# Side-chain swaps in a minibinder against MgC1q17

The target is the putative C1q domain containing protein MgC1q17 from Mytilus.

Target sequence: MLKFWLIHLLTLTNFCVADQIFNFGCDSNSYTEKPAFLAFVKQHLSIPNEQIIKFDDVETNIGNHYNPLSGVFTTPKEGLYVMGCMIMAHADNDVHYKWMKNDTLILNGYVAKTGNPNSQTQSFVISLKRGDLISITKTGGGNIYGGRYSYMSGYLLN

Starting binder sequence: SKYVSEEEFEEMGQEYMRKQFKAHGAYSGKEDGGYDFSKFSEEELQSMAQQFMNMIAERNKELQAQ

All structures here are modelled, so every effect on binding is a prediction rather than a measurement.

## Polar contacts along the binder's helices

The first design swaps binder leucine 45 to isoleucine, glutamine 51 to glutamate and lysine 61 to serine. Predicted affinity falls sharply relative to the starting binder, which remains the template, the best design so far. In it, Gln51 hydrogen-bonds to the backbone of target Asn64 and Tyr66, Leu45 rests on target Trp5, and Lys61 only grazes the target. The variant cannot be placed reliably. Glutamate lacks glutamine's hydrogen-bond donor, a plausible cause, though the three swaps are not separated.

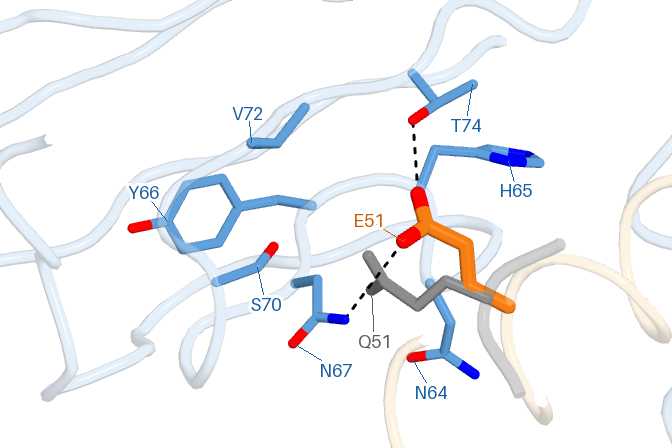
Binder glutamine 51 (gray, old) to glutamate (orange, new), beside target Asn64, His65, Tyr66 and Asn67 (blue). Here and below, any dashes link polar atoms that lie close in one sampled model; only those that persist from model to model count as bonds in the text.

Swapping tyrosine 35 to asparagine and glutamate 62 to methionine is predicted to diminish binding greatly. The template's Tyr35 lies in a loop without a lasting target contact, whereas its Glu62, on the second helix, forms a salt bridge with target Arg130. Neutral methionine cannot keep that pairing, which may matter, but the new binding geometry is uncertain.

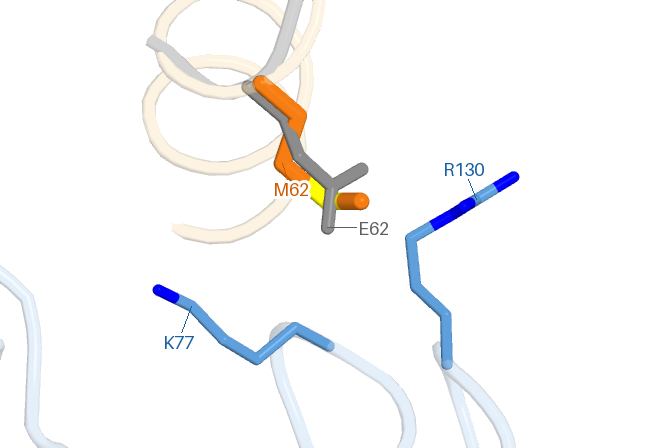
Glutamate 62 to methionine, overlaid on the template's pose near target Lys77 and Arg130.

With methionine 17 to lysine and glutamine 51 to phenylalanine, predicted affinity drops steeply. Binder Met17, on the first helix, lies against target Leu2 and Trp5, hydrophobic partners that probably suit a charge poorly. Phenylalanine, for its part, cannot make the hydrogen bonds of binder Gln51. No dependable complex emerges, and either swap could be responsible.

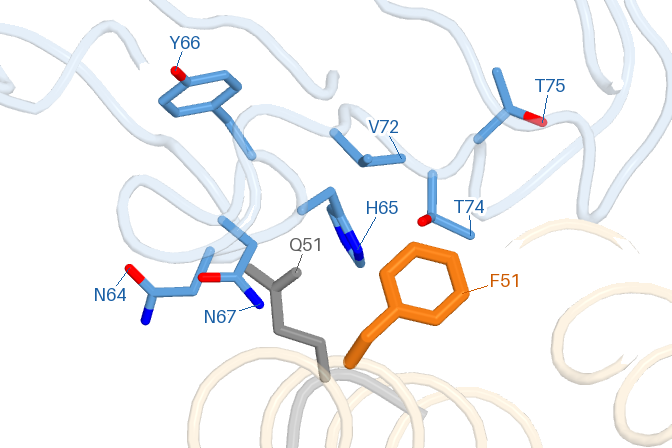
Glutamine 51 to phenylalanine, overlaid on the template's pose near target Asn64, Tyr66 and Asn67.

The next design combines glutamate 8 to leucine, glutamate 10 to aspartate and histidine 24 to tyrosine, and predicted affinity falls. On the template's first helix, Glu8 brushes target Arg130, Glu10 meets target Met1, and His24 touches target Ile52 while hydrogen-bonding to the backbone of target Ser70. Tyrosine may be too bulky there, although the variant's placement is too uncertain to tell.

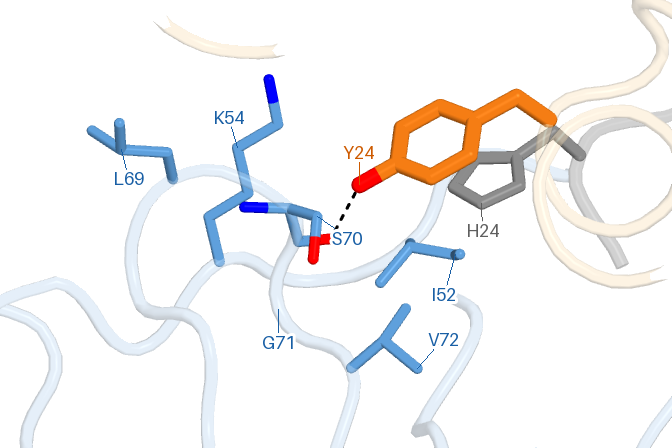
Histidine 24 to tyrosine, near target Ile52, Ser70 and Val72.

## Around target Trp5, Thr74 and Pro76

Together, phenylalanine 9 to tyrosine, alanine 49 to leucine and methionine 55 to leucine are predicted to boost binding, and this design becomes the template. On the binder's second helix, Ala49 touches target Leu9, whereas the larger Leu49 reaches target Trp5 and His8. Binder Leu55 settles against target Thr74, Arg130 and Gly131, in a region methionine only skims. Binder Tyr9 loses phenylalanine's contact with target Leu10.

The binder also shifts: its Met17 gains target Phe4, its Tyr16 leaves target Thr74, and its Phe37 and Leu45 leave target Trp5. Firmer packing by the leucines may outweigh the losses, but no single swap can be credited.

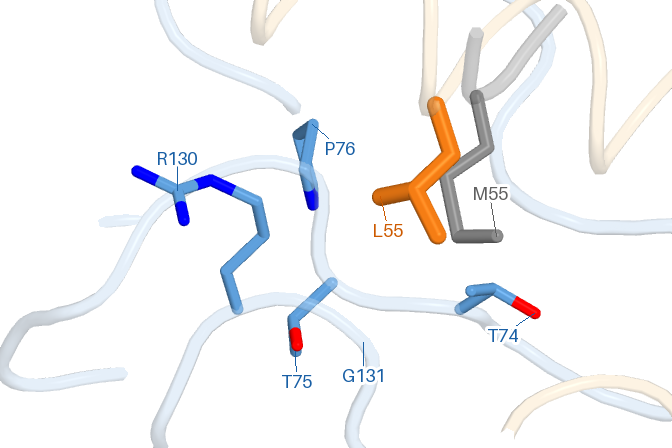
Methionine 55 to leucine, near target Thr74, Pro76, Arg130 and Gly131.

On this template, tyrosine 9 to phenylalanine, glutamine 51 to phenylalanine and glutamate 58 to aspartate lower predicted affinity sharply. The template's Tyr9 has no steady partner, but its Gln51 hydrogen-bonds to the backbone of target His65, and its Glu58 lies on target Pro76 and pairs with target Lys77. The variant has no trustworthy arrangement, so a lost hydrogen bond and a shorter acid are only candidate causes.

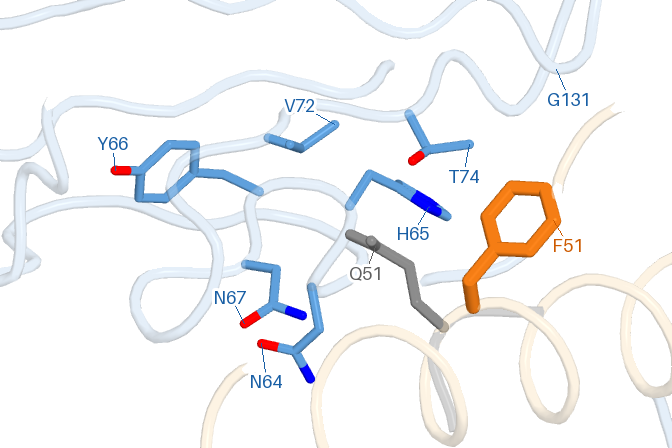
Glutamine 51 to phenylalanine, overlaid on the template's pose near target His65 and Thr74.

Predicted affinity also plunges with methionine 17 to lysine and glutamate 58 to aspartate. The first swap puts a charge where the template touches target Phe4, and the second shortens the side chain reaching target Pro76 and Lys77. Both could weaken the interface, but the new contacts are unresolved.

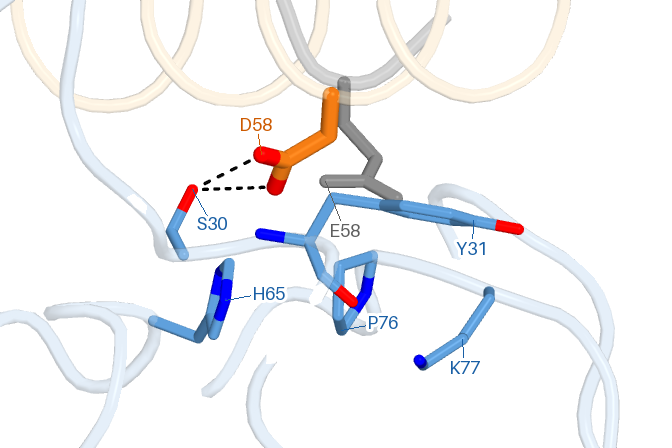
Glutamate 58 to aspartate, near target Pro76 and Lys77.

## The patches at target Ser70 and Arg130

Histidine 24 to asparagine, paired with glutamate 43 to isoleucine, is predicted to diminish binding severely. The template's His24 contacts target Ile52 and Ser70, and its Glu43, early in the second helix, leans on target Leu69. Small, polar asparagine may cover its patch poorly, or branched isoleucine may fit the helix badly. Without a reliable complex, both readings remain open.

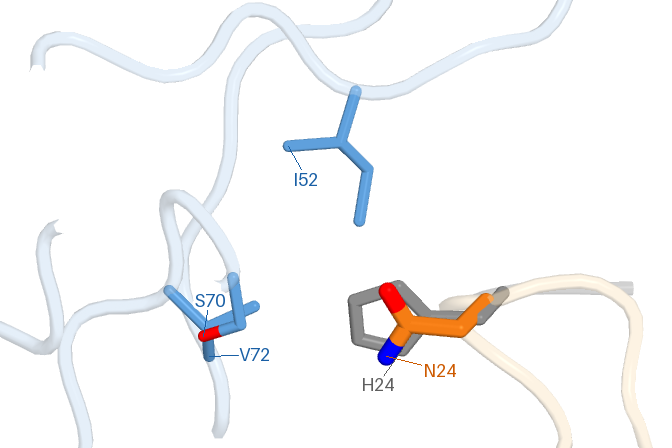
Histidine 24 to asparagine, near target Ile52, Ser70 and Val72.

When the swaps are tyrosine 3 to tryptophan and arginine 59 to aspartate, predicted affinity falls. Neither aromatic residue at binder position 3 holds a target contact. Binder Asp59 replaces a like-charge approach to target Arg130 with a salt bridge, which looks favorable. However, the binder moves, gaining contacts with target Asn67 and Pro76 while losing others with target Phe4, His8 and Gly131. The contacts do not clearly explain the result.

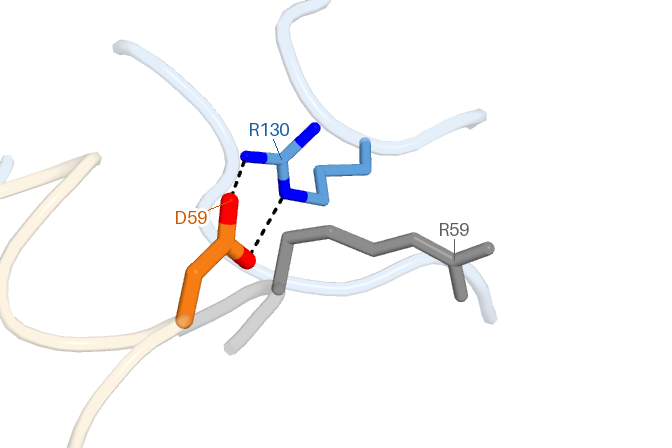
Arginine 59 to aspartate, beside target Arg130.

Tyrosine 9 to phenylalanine with histidine 24 to leucine raises predicted affinity, and both swaps enter the template. Binder Phe9 meets target Leu9, where tyrosine has no steady partner, suggesting that the less polar ring suits this hydrophobic helix. Binder Leu24 rests against target Ser70, giving up histidine's hydrogen bond and its contact with target Ile52, so neither appears essential.

Elsewhere, binder Gln20 gains a hydrogen bond to target Thr74. Contacts form with target Trp5 and Pro76, while others with target Phe4, Thr74 and Gly131 lapse. Each swap's share of the gain is unknown.

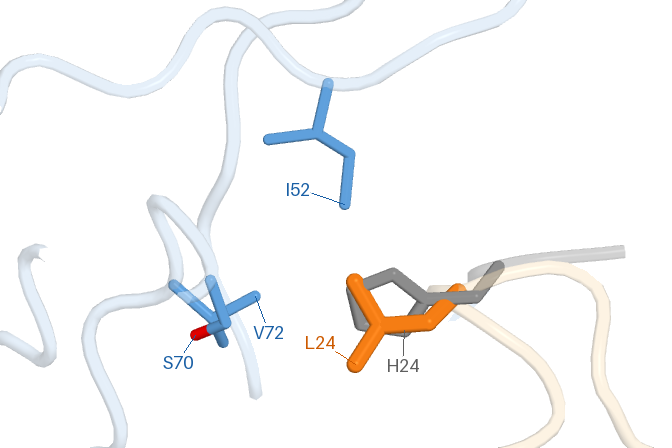
Histidine 24 to leucine, near target Ile52, Ser70 and Val72.

With tyrosine 35 to leucine and arginine 59 to tyrosine, predicted affinity rises, giving a new template. Binder Tyr59 lies against target Arg130, plausibly offering an aromatic surface without arginine's charge repulsion. The binder's loop now lightly touches target Trp5 through Leu35, while binder Tyr16 loses contact with that ring. Since the Asp59 design also removes the repulsion yet fares worse, packing may matter more than charge, though accompanying swaps blur the comparison.

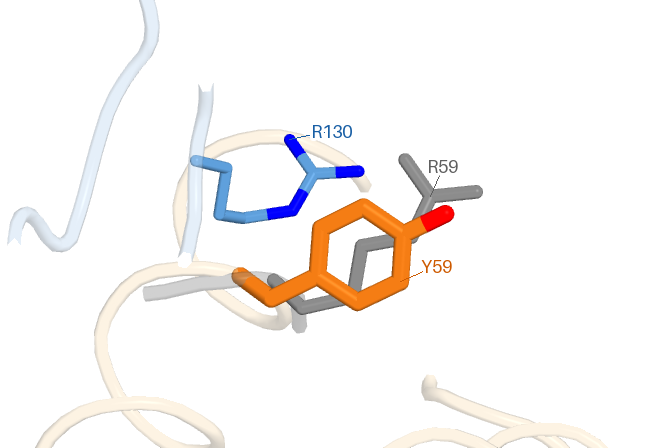
Arginine 59 to tyrosine, beside target Arg130.

## The target's N-terminal segment and loops

A design carrying glutamate 6 to alanine and glutamine 51 to phenylalanine shows a large fall in predicted affinity. The template's Glu6 scarcely reaches target Met1, while its Gln51 sits against target Asn67. As in the other Phe51 designs, no convincing placement is found, which suggests that this polar target loop accommodates a large ring poorly.

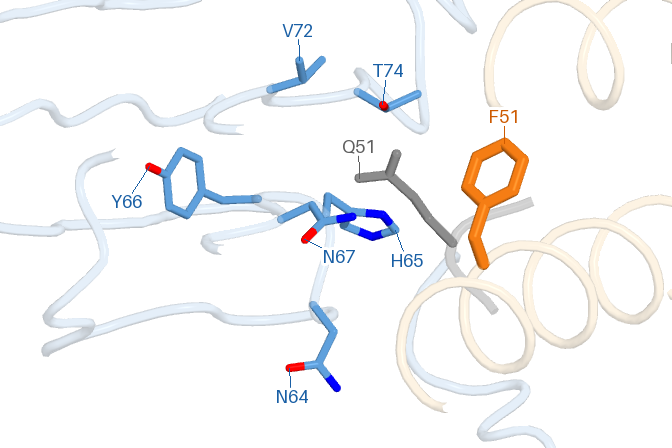
Glutamine 51 to phenylalanine, near target Asn64, His65, Tyr66 and Asn67.

Leucine 49 to tryptophan and glutamate 58 to leucine are predicted to diminish binding. Binder Leu49 nestles among target Leu9, Leu10 and Phe15; tryptophan loses target Leu10 but adds target Leu6, Val17 and Gln20. Binder Leu58 keeps target Pro76 and adds target Tyr31. These broader contacts do not explain the decline, which might reflect crowding or the lost charge.

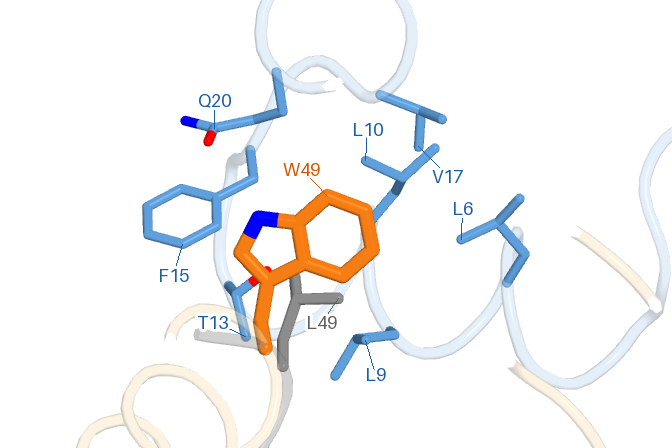
Leucine 49 to tryptophan, among target Leu6, Leu9, Leu10 and Phe15.

Swapping methionine 12 to isoleucine and glutamate 62 to lysine sends predicted affinity far lower. The template's Met12 only grazes target Arg130, whereas its Glu62 forms a salt bridge there. The variant's position is uncertain, but lysine would probably turn attraction into repulsion. As in the Met62 design, the acid's removal is a likely contributor.

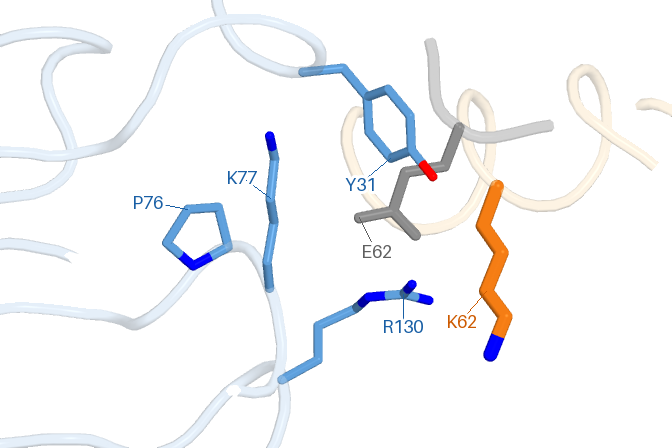
Glutamate 62 to lysine, near target Lys77 and Arg130.

Combining methionine 17 to lysine, leucine 35 to tyrosine and glutamate 58 to aspartate is predicted to diminish binding greatly. Binder Met17 fits against target Trp5 and Leu9, whereas Lys17 merely brushes target Leu10 and Thr11. Binder Tyr35 loses leucine's light touch on target Trp5, and binder Asp58 retains target Pro76. The binder shifts, picking up target Leu2, Lys3 and Ile7. Lost hydrophobic packing is a reasonable inference, consistent with every Lys17 design.

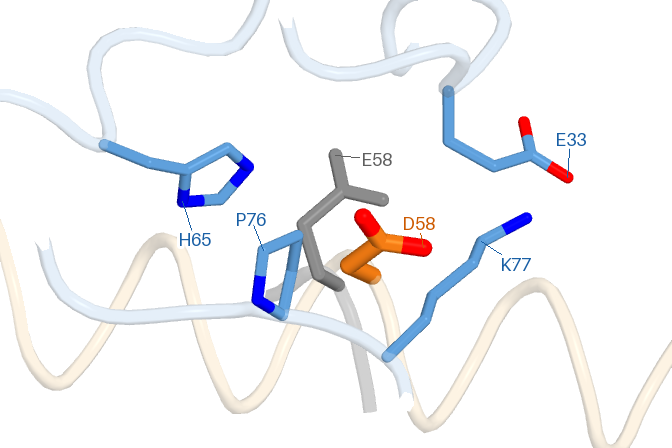
Glutamate 58 to aspartate, near target Glu33, His65, Pro76 and Lys77.

Serine 47 to methionine with lysine 61 to methionine leaves predicted affinity essentially unchanged, and the template stays. Binder Met47 trades a hydrogen bond to target Asn67 for contact with target Leu69, and binder position 61 moves from target Ser30 to Tyr31. Binder Gln51 gains a hydrogen bond to the backbone of target Tyr66, and binder Met53 reaches target Gln20. Gains and losses may simply balance.

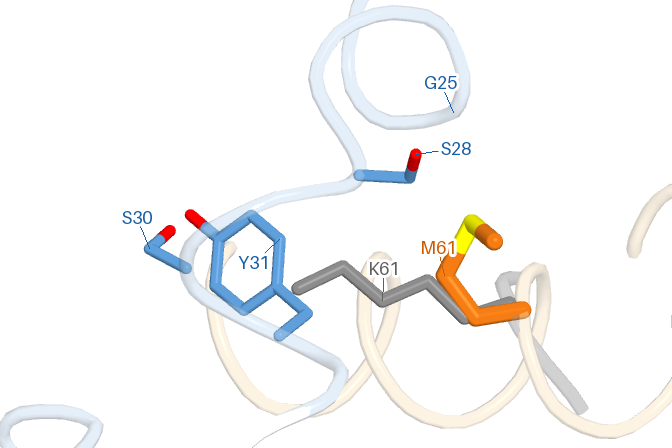
Lysine 61 to methionine, near target Ser30 and Tyr31.

## The whole interface

The best design overall has this sequence: SKYVSEEEFEEMGQEYMRKQFKALGAYSGKEDGGLDFSKFSEEELQSMLQQFMNLIAEYNKELQAQ

It carries histidine 24 to leucine, tyrosine 35 to leucine, alanine 49 to leucine, methionine 55 to leucine and arginine 59 to tyrosine, with Phe9 restored. Its predicted affinity is far above the starting binder's, and its interface is modelled with confidence.

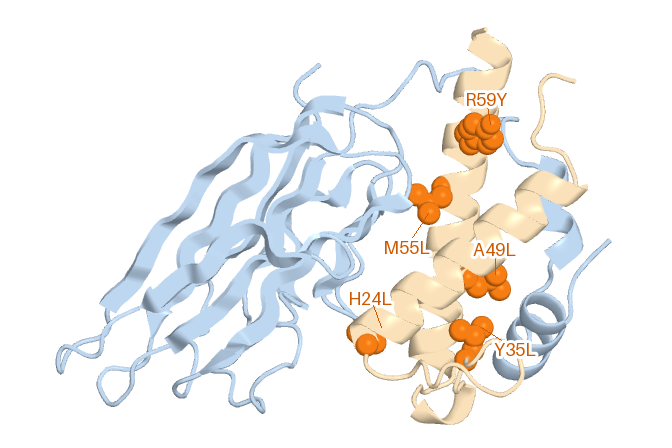
The final complex, with the target pale blue, the binder pale orange and side chains that differ from the start as orange spheres.

The predictions favor a binder that covers the target's hydrophobic N-terminal segment with nonpolar side chains, here its Phe9, Met17, Phe37, Leu45, Leu49 and Phe52. They also favor binder Leu24 at target Ser70, Leu55 at target Thr74 and Pro76, and an aromatic Tyr59 with an acidic Glu62 at target Arg130. Binder Gln51 and Glu58 appear worth keeping, while binder positions 47 and 61 tolerate methionine.

The predictions disfavor lysine at binder position 17, tyrosine or asparagine at 24, tryptophan at 49, glutamate or phenylalanine at 51, aspartate or leucine at 58, aspartate at 59, and loss of the acid at 62. Because every design changes several residues, each of these preferences is inferred from combinations.